# Substitutions in a nanobody against a CHASE3 domain

The target is a CHASE3 domain-containing protein from Gammaproteobacteria: MSGVTETRLKVYQATALFSVLFALVGFSYNVWRLEVTEHNSNVREASFELLLQLAELEQVVYAAHYDRDLERGSPRDGWVKVGLINDLSGTCGEAVVASAAVLKAVWSSNWAQMAEQSSATDAVVTAIDDTRAEVRAVLSTLN

The starting nanobody, numbered sequentially along its chain, is: DVQLVESGGGLVQPGGSLRLSCAASESTLSIRIFAWYRQGPGEQRELVAVINRQGFAIYADSVKGRFTISRDNAKNMVYLLMSNLRPEDTAVYYCNRASDGPWGQGTQVTVSS

Predicted structure:
Amino acid sequence: MSGVTETRLKVYQATALFSVLFALVGFSYNVWRLEVTEHNSNVREASFELLLQLAELEQVVYAAHYDRDLERGSPRDGWVKVGLINDLSGTCGEAVVASAAVLKAVWSSNWAQMAEQSSATDAVVTAIDDTRAEVRAVLSTLN
Amino acid sequence: DVQLVESGGGLVQPGGSLRLSCAASESTLSIRIFAWYRQGPGEQRELVAVINRQGFAIYADSVKGRFTISRDNAKNMVYLLMSNLRPEDTAVYYCNRASDGPWGQGTQVTVSS
Repeated sequence: MSGVTETRLKVYQATALFSVLFALVGFSYNVWRLEVTEHNSNVREASFELLLQLAELEQVVYAAHYDRDLERGSPRDGWVKVGLINDLSGTCGEAVVASAAVLKAVWSSNWAQMAEQSSATDAVVTAIDDTRAEVRAVLSTLN
Repeated sequence: DVQLVESGGGLVQPGGSLRLSCAASESTLSIRIFAWYRQGPGEQRELVAVINRQGFAIYADSVKGRFTISRDNAKNMVYLLMSNLRPEDTAVYYCNRASDGPWGQGTQVTVSS
């Protein structure tokens, strides 16, 4: 009679221990999943904004060069977009930071000539394309 | 994966020069951005120089005017020519395609009298 009671107590203790362990495992998984999800969400949002800003910068370049339209192709708008691209790049990792820094330097060297010189336009567009490629590579690593 | 192997480091006196080399396992024509980084003892890794596929280069302020990055796509090589070296340039130097990793072993540069 008493051996059966002791066995039932040990079963209750084992069940409670397993229940606590499952709760700890489940809690740890949920904390880990929330951190990964929030990080990926922040990177995704910055990446989409970067893609938008890169596309709008490319339109500024094309409006200035091909359309000869300095309202839509305003260098002031270009400087603002280059600045925002660099500010956002830090969220997306070192590859995007490096390519955005090169884009800023290329823009700084070429903005004044790009309306008239296709080589200056090509240099800026190449730097835009390189930055876009790095942003898309980051997005492809997110689930 | 493109594998990058750094070489050319060594011990040099202040004011001296070194040329670091970075050999790529694949054609460098397909690689948009190359960068050199360095990490001193107990320090965070810092960007030293970047070069794009058109040869446009940028440098950290601490090395501007003393270091020159270049690429030779015919040889699949990236170089860092370091001139007028100072003790604060002592670090392990890494070549990377401007990525968060994985990093190679790097090449040690030590500037000491």

All structures and outcomes here are computed, and none has been confirmed by experiment.

1. The binder's Val50 and Ile58, in CDR2, rest on the target's Ala98, Ala101 and Val102, while its Ser99, in CDR3, grazes the target's Glu94 and Ala95. Do valine 50 to tyrosine, isoleucine 58 to leucine and serine 99 to histidine together improve the fit? No, predicted binding worsens sharply, and no reliable pose emerges. Tyrosine may be too bulky here, but no single substitution can be blamed.

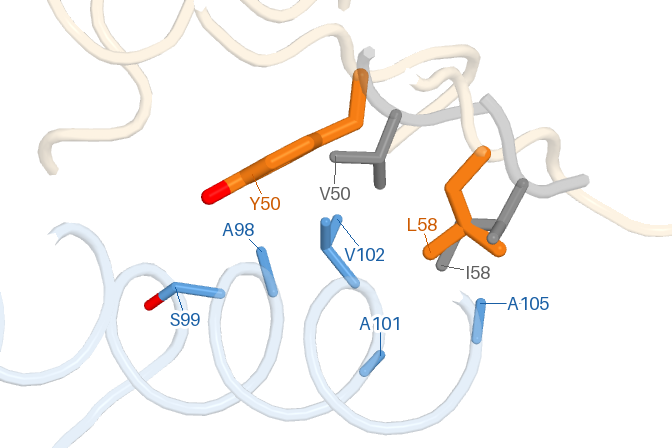
Valine 50 to tyrosine and isoleucine 58 to leucine near the target's Ala98, Ala101 and Val102, with old side chains gray, new ones orange and target residues blue. Throughout, dashed lines are the polar contacts of just the one model drawn; the discussion ignores those that don't recur across predictions.

2. The binder's Phe56, in CDR2, lies against the target's Ala105, Val106 and Ser109. Does phenylalanine 56 to proline do anything to binding? Yes, it is predicted to weaken it greatly, leaving the binder's placement uncertain. Proline removes a broad aromatic face and restricts the backbone, and either could be responsible.

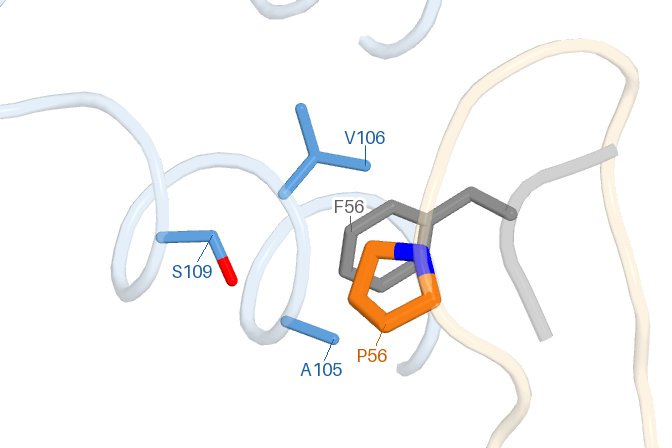
Phenylalanine 56 to proline beside the target's Ala105, Val106 and Ser109.

3. The binder's Gln54, in CDR2, touches the target's Thr126. Does glutamine 54 to arginine weaken or strengthen the grip? It strengthens the predicted grip. Arginine keeps Thr126 and also reaches the target's Asp122 and Ala123. Its length probably helps, and its charge may suit the nearby aspartate, though no salt bridge appears. This design becomes the parent sequence.

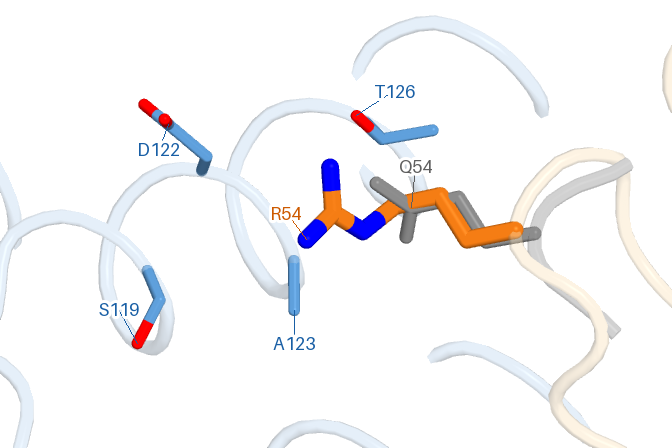
Glutamine 54 to arginine with the target's Asp122, Ala123 and Thr126.

4. The binder's Phe56 covers the target's Ala105, Val106 and Ser109, its Ile58 meets Ala101 and Val102, and its Asp100, in CDR3, has no stable partner in this parent. Do phenylalanine 56 to tyrosine, isoleucine 58 to valine and aspartate 100 to tyrosine help, hurt or make no difference? Together they help predicted binding, and all three carry forward. Tyr56 sits against the target's Val106 and Ala123 and hydrogen bonds to Asn110. Val58 keeps the isoleucine's contacts, and Tyr100 finds no steady partner. The binder's Leu47 also gains the target's Ala98, and its Ser99 backbone bonds to the target's Glu134. The new tyrosine hydroxyl at 56 is a plausible contributor, but the credit belongs to the set.

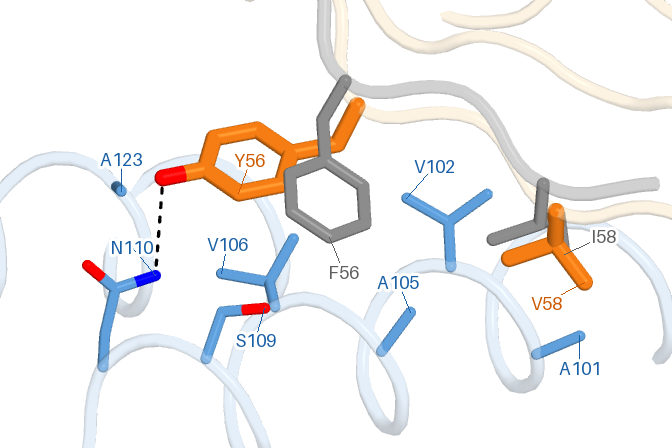
Phenylalanine 56 to tyrosine and isoleucine 58 to valine with the target's Ala101, Val102, Val106, Asn110 and Ala123.

5. The binder's Ser30, in CDR1, makes no lasting contact with the target. Does serine 30 to aspartate improve complementarity? No, predicted binding is essentially unchanged. Aspartate makes no lasting contact either, so the position probably lies outside the interface. The parent keeps serine.

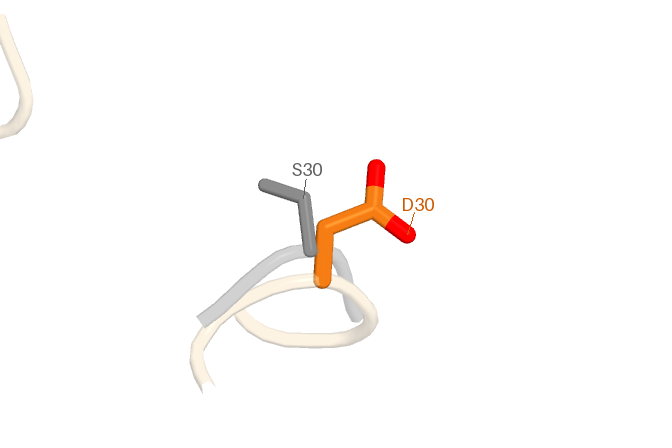
Serine 30 to aspartate, with no target residue near enough to draw.

6. The binder's Ser99 hydrogen bonds to the target's Glu134 through both backbone and side chain. Does serine 99 to glycine affect binding at all? Not really, the prediction is neutral. Glycine loses those bonds, and the binder's Leu47 and Val50 lose the target's Ala98. The contacts don't explain why this costs so little. Serine stays.

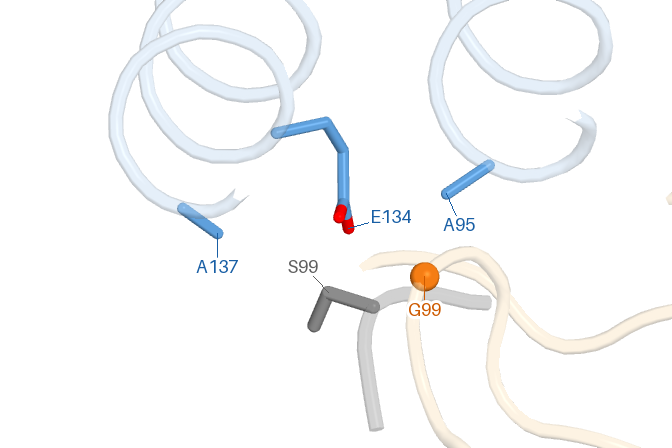
Serine 99 to glycine near the target's Ala95, Glu134 and Ala137.

7. The binder's Tyr56 touches the target's Val106 and Ala123 and bonds to Asn110. Would tyrosine 56 to isoleucine loosen or tighten the grip? It loosens the predicted grip drastically, and no dependable complex forms. Isoleucine is hydrophobic, but like proline it lacks the flat ring of phenylalanine and tyrosine, which suggests that this site needs an aromatic shape.

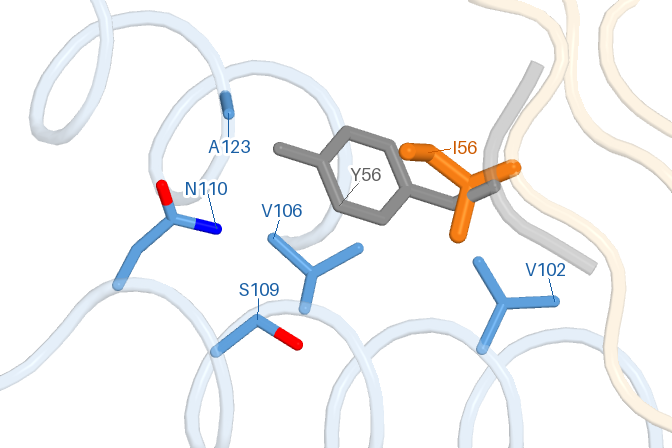
Tyrosine 56 to isoleucine with the target's Val106, Asn110 and Ala123.

8. The binder's Asn52, in CDR2, leans on the target's Val102. Is asparagine 52 to valine helpful, harmful or neutral? It is very harmful to predicted binding, with no convincing pose. A hydrophobic residue might seem a natural partner for Val102, so that contact doesn't explain the loss. Asparagine may support the loop's shape, or fit a space that a branched side chain cannot.

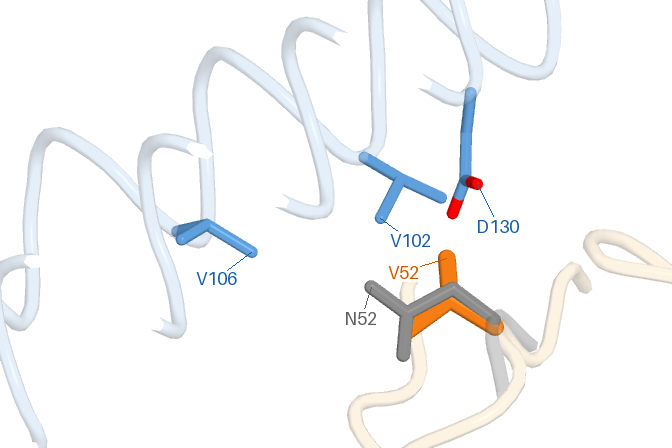
Asparagine 52 to valine, laid onto the earlier design's pose, near the target's Val102, Val106 and Asp130.

9. The binder's Ala98, in CDR3, touches the target's Ala95 and Glu134. Does alanine 98 to leucine improve the fit? Yes, predicted binding improves. Leucine keeps both partners and adds the target's own Ala98, while the binder's Tyr100 settles against the target's Ala133 and Glu134, hydrogen bonding to the Ala133 backbone. In exchange, the binder's Tyr37 and Arg45 lose the target's Glu94, salt bridge included, and its Leu47 loses the target's Ala98. Leucine probably fills space that alanine leaves open and seats CDR3 better. It joins the parent sequence.

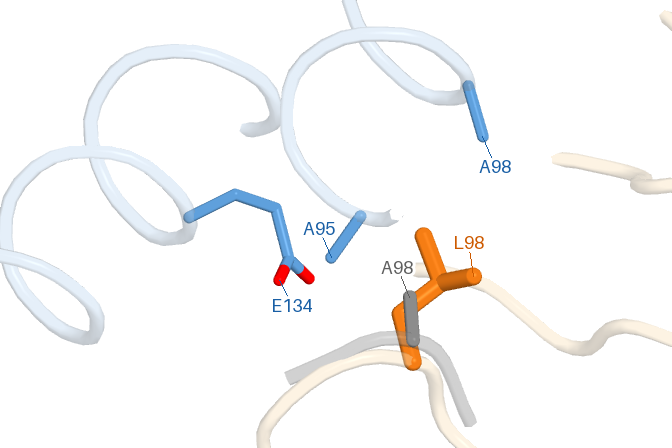
Alanine 98 to leucine with the target's Ala95, Ala98 and Glu134.

10. The binder's Leu98 now spans the target's Ala95, Ala98 and Glu134. Does leucine 98 to valine change binding? Yes, it weakens it in the prediction. Valine retains the alanines but falls short of Glu134. The binder's Ser99 and Tyr100 lose their backbone-linked bonds to the target's Glu134 and Ala133, and its Ile33 leaves the target's Asp130. Valine seems too short to hold CDR3 in place, so leucine stays.

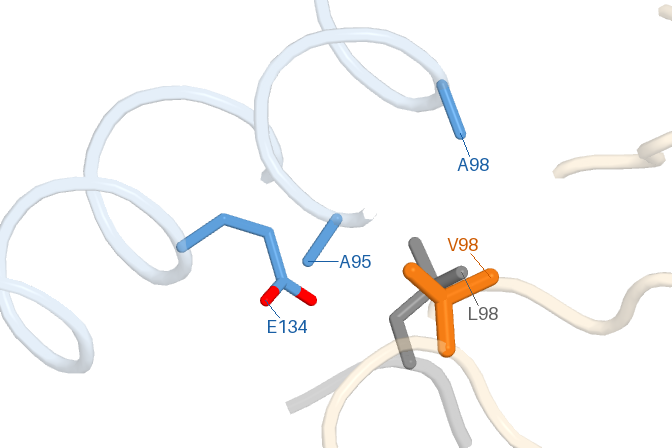
Leucine 98 to valine with the target's Ala95, Ala98 and Glu134.

11. The binder's Arg53, in CDR2, touches the target's Thr126 and forms a salt bridge with Asp130. Its Tyr56 bonds to the target's Asn110, and its Ser99 to Glu134. Do arginine 53 to asparagine, tyrosine 56 to phenylalanine and serine 99 to methionine weaken or strengthen the grip? They weaken the predicted grip severely, and the binder cannot be placed with confidence. Phenylalanine is tolerated at 56 in earlier designs, so the lost charge at 53 or the bulk at 99 is more suspect, though neither is isolated.

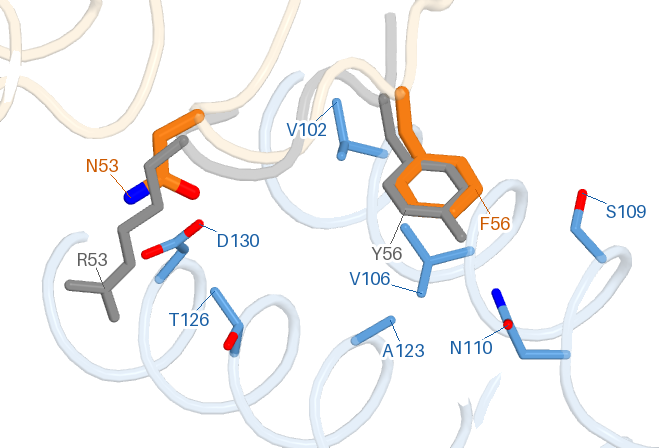
Tyrosine 56 to phenylalanine and arginine 53 to asparagine near the target's Val106, Asn110, Thr126 and Asp130.

12. The binder's Asn52 meets the target's Val102, its Arg54 lies along Asp122, Ala123 and Thr126, and its Ser99 bonds to Glu134. How do asparagine 52 to arginine, arginine 54 to histidine and serine 99 to asparagine rate? They hurt predicted binding badly, yielding no trustworthy pose. Crowding at 52 and shorter reach at 54 are both possible causes, and this design cannot separate them from the change at 99.

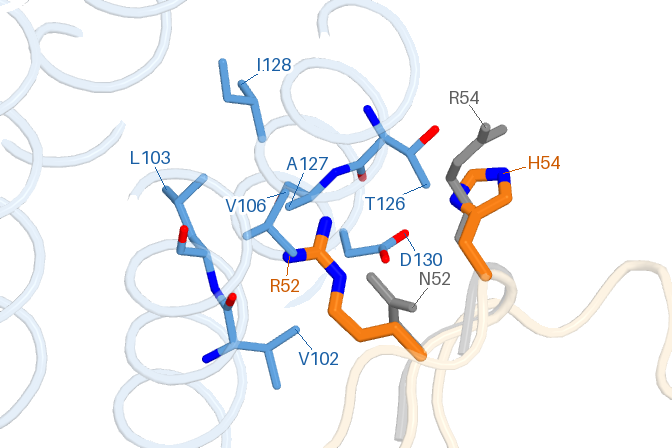
Asparagine 52 to arginine and arginine 54 to histidine, laid onto the earlier design's pose, near the target's Val102, Thr126 and Asp130.

13. The binder's Ser99 still bonds to the target's Glu134. Does serine 99 to lysine improve complementarity? No, predicted binding is far worse. Despite its opposite charge, lysine pairs with neither Glu134 nor any other target residue. The binder's Ile33, Val50 and Leu98 also lose the target's Asp130, Val102 and Glu134, respectively. Since glycine is tolerated, lysine's size or charge is a likelier problem than the missing serine bonds.

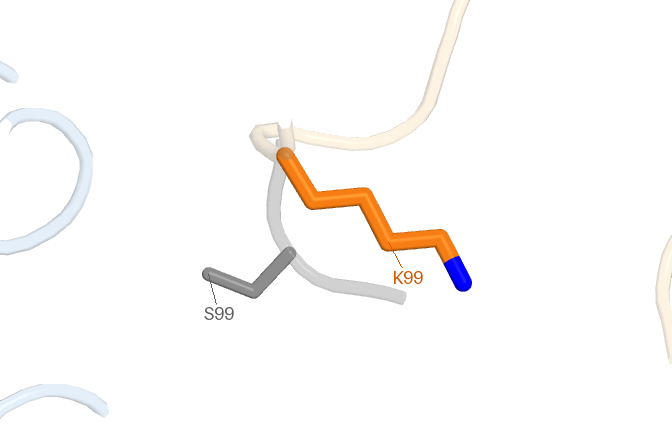
Serine 99 to lysine, with the old binder laid onto the new pose and no target residue near enough to draw.

14. The binder's Arg32, in CDR1, touches the target's Asp130 and Ala133, making a salt bridge with the aspartate. Does arginine 32 to glutamate matter to binding? Yes, it is predicted to weaken it. Glutamate holds no steady contact, probably because the aspartate repels it. The binder's Ile33 and Arg53 also slip from the target's Ser99 and Thr126, and the binder's Ser99 loses its backbone bond to Glu134. Arginine stays.

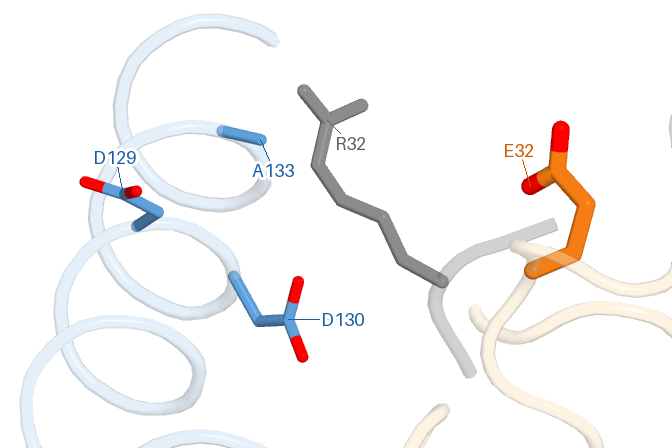
Arginine 32 to glutamate with the target's Asp129, Asp130 and Ala133.

15. The binder's Ile33, in CDR1, sits against the target's Ser99 and Asp130. Does isoleucine 33 to leucine shift the grip either way? No, the predicted grip is about the same. Leucine keeps the target's Ser99 and trades Asp130 for Glu134, while the binder's Leu98 loses Glu134 and its Tyr100 loses Ala133. The similar side chain apparently fills the space adequately. The parent keeps isoleucine.

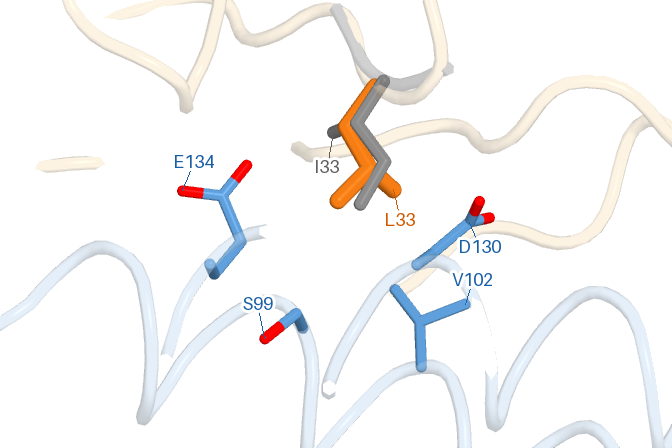
Isoleucine 33 to leucine with the target's Ser99, Asp130 and Glu134.

16. The binder's Asn52 rests on the target's Val102. Does asparagine 52 to arginine, on its own, help, hurt or do nothing? It hurts predicted binding greatly, and the binder finds no credible pose. This substitution could therefore account for the outcome of design 12 by itself. With valine also failing, the site seems to need asparagine's compact, polar form.

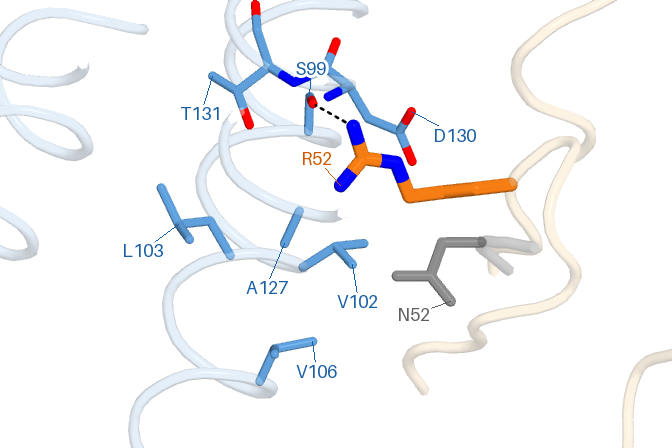
Asparagine 52 to arginine near the target's Val102, Val106 and Asp130.

17. The binder's Leu98 contacts the target's Ala95, Ala98 and Glu134. Does leucine 98 to phenylalanine improve the fit? No, predicted binding worsens. The ring keeps Ala95 and Glu134 but misses the target's Ala98, and the binder's Tyr100 loses its hold on Ala133 and Glu134. Alanine and valine appear too small for this spot, and phenylalanine too large or rigid. Leucine stays.

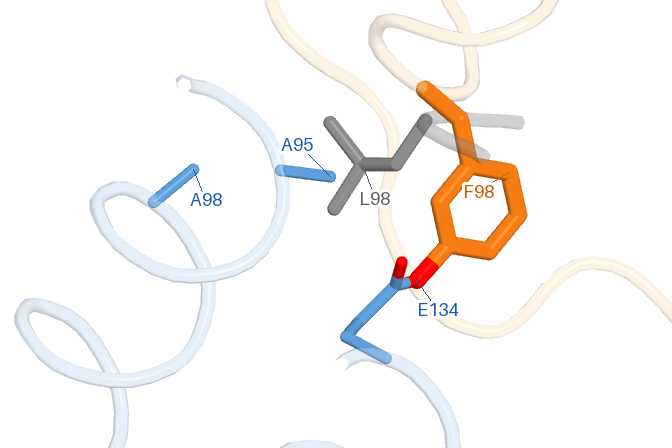
Leucine 98 to phenylalanine with the target's Ala95, Ala98 and Glu134.

The best overall is design 9, which has a confidently modelled interface and is predicted to bind far better than the start. It carries glutamine 54 to arginine, phenylalanine 56 to tyrosine, isoleucine 58 to valine, alanine 98 to leucine and aspartate 100 to tyrosine.

Its sequence is: DVQLVESGGGLVQPGGSLRLSCAASESTLSIRIFAWYRQGPGEQRELVAVINRRGYAVYADSVKGRFTISRDNAKNMVYLLMSNLRPEDTAVYYCNRLSYGPWGQGTQVTVSS

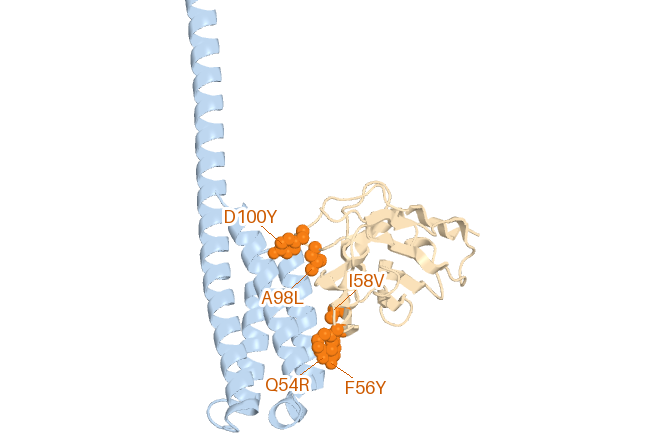
The whole final complex, with the target pale blue, the binder pale orange and side chains that differ from the start as orange spheres.

On this helical surface, the predictions favor positive charge facing the target's acidic residues: arginines at binder positions 32 and 53 for Asp130, and at 54 beside Asp122. The evidence is direct for 32 and 54, while 53 is never changed alone.

They also favor closely fitted side chains over the target's alanines and valines. Binder position 56 needs an aromatic ring on Val106, with tyrosine adding a bond to Asn110. Asn52 is best kept, alongside Val50 and Val58, against the target's Val102. In CDR3, leucine fits best at 98, a small residue suits 99, and Tyr100 lies along the target's Ala133, Glu134 and Ala137. Binder position 33 accepts isoleucine or leucine, and 30 accepts serine or aspartate.

The predictions argue against glutamate at 32, valine or arginine at 52, proline or isoleucine at 56, valine or phenylalanine in place of leucine at 98, and lysine at 99, even with a target glutamate close by.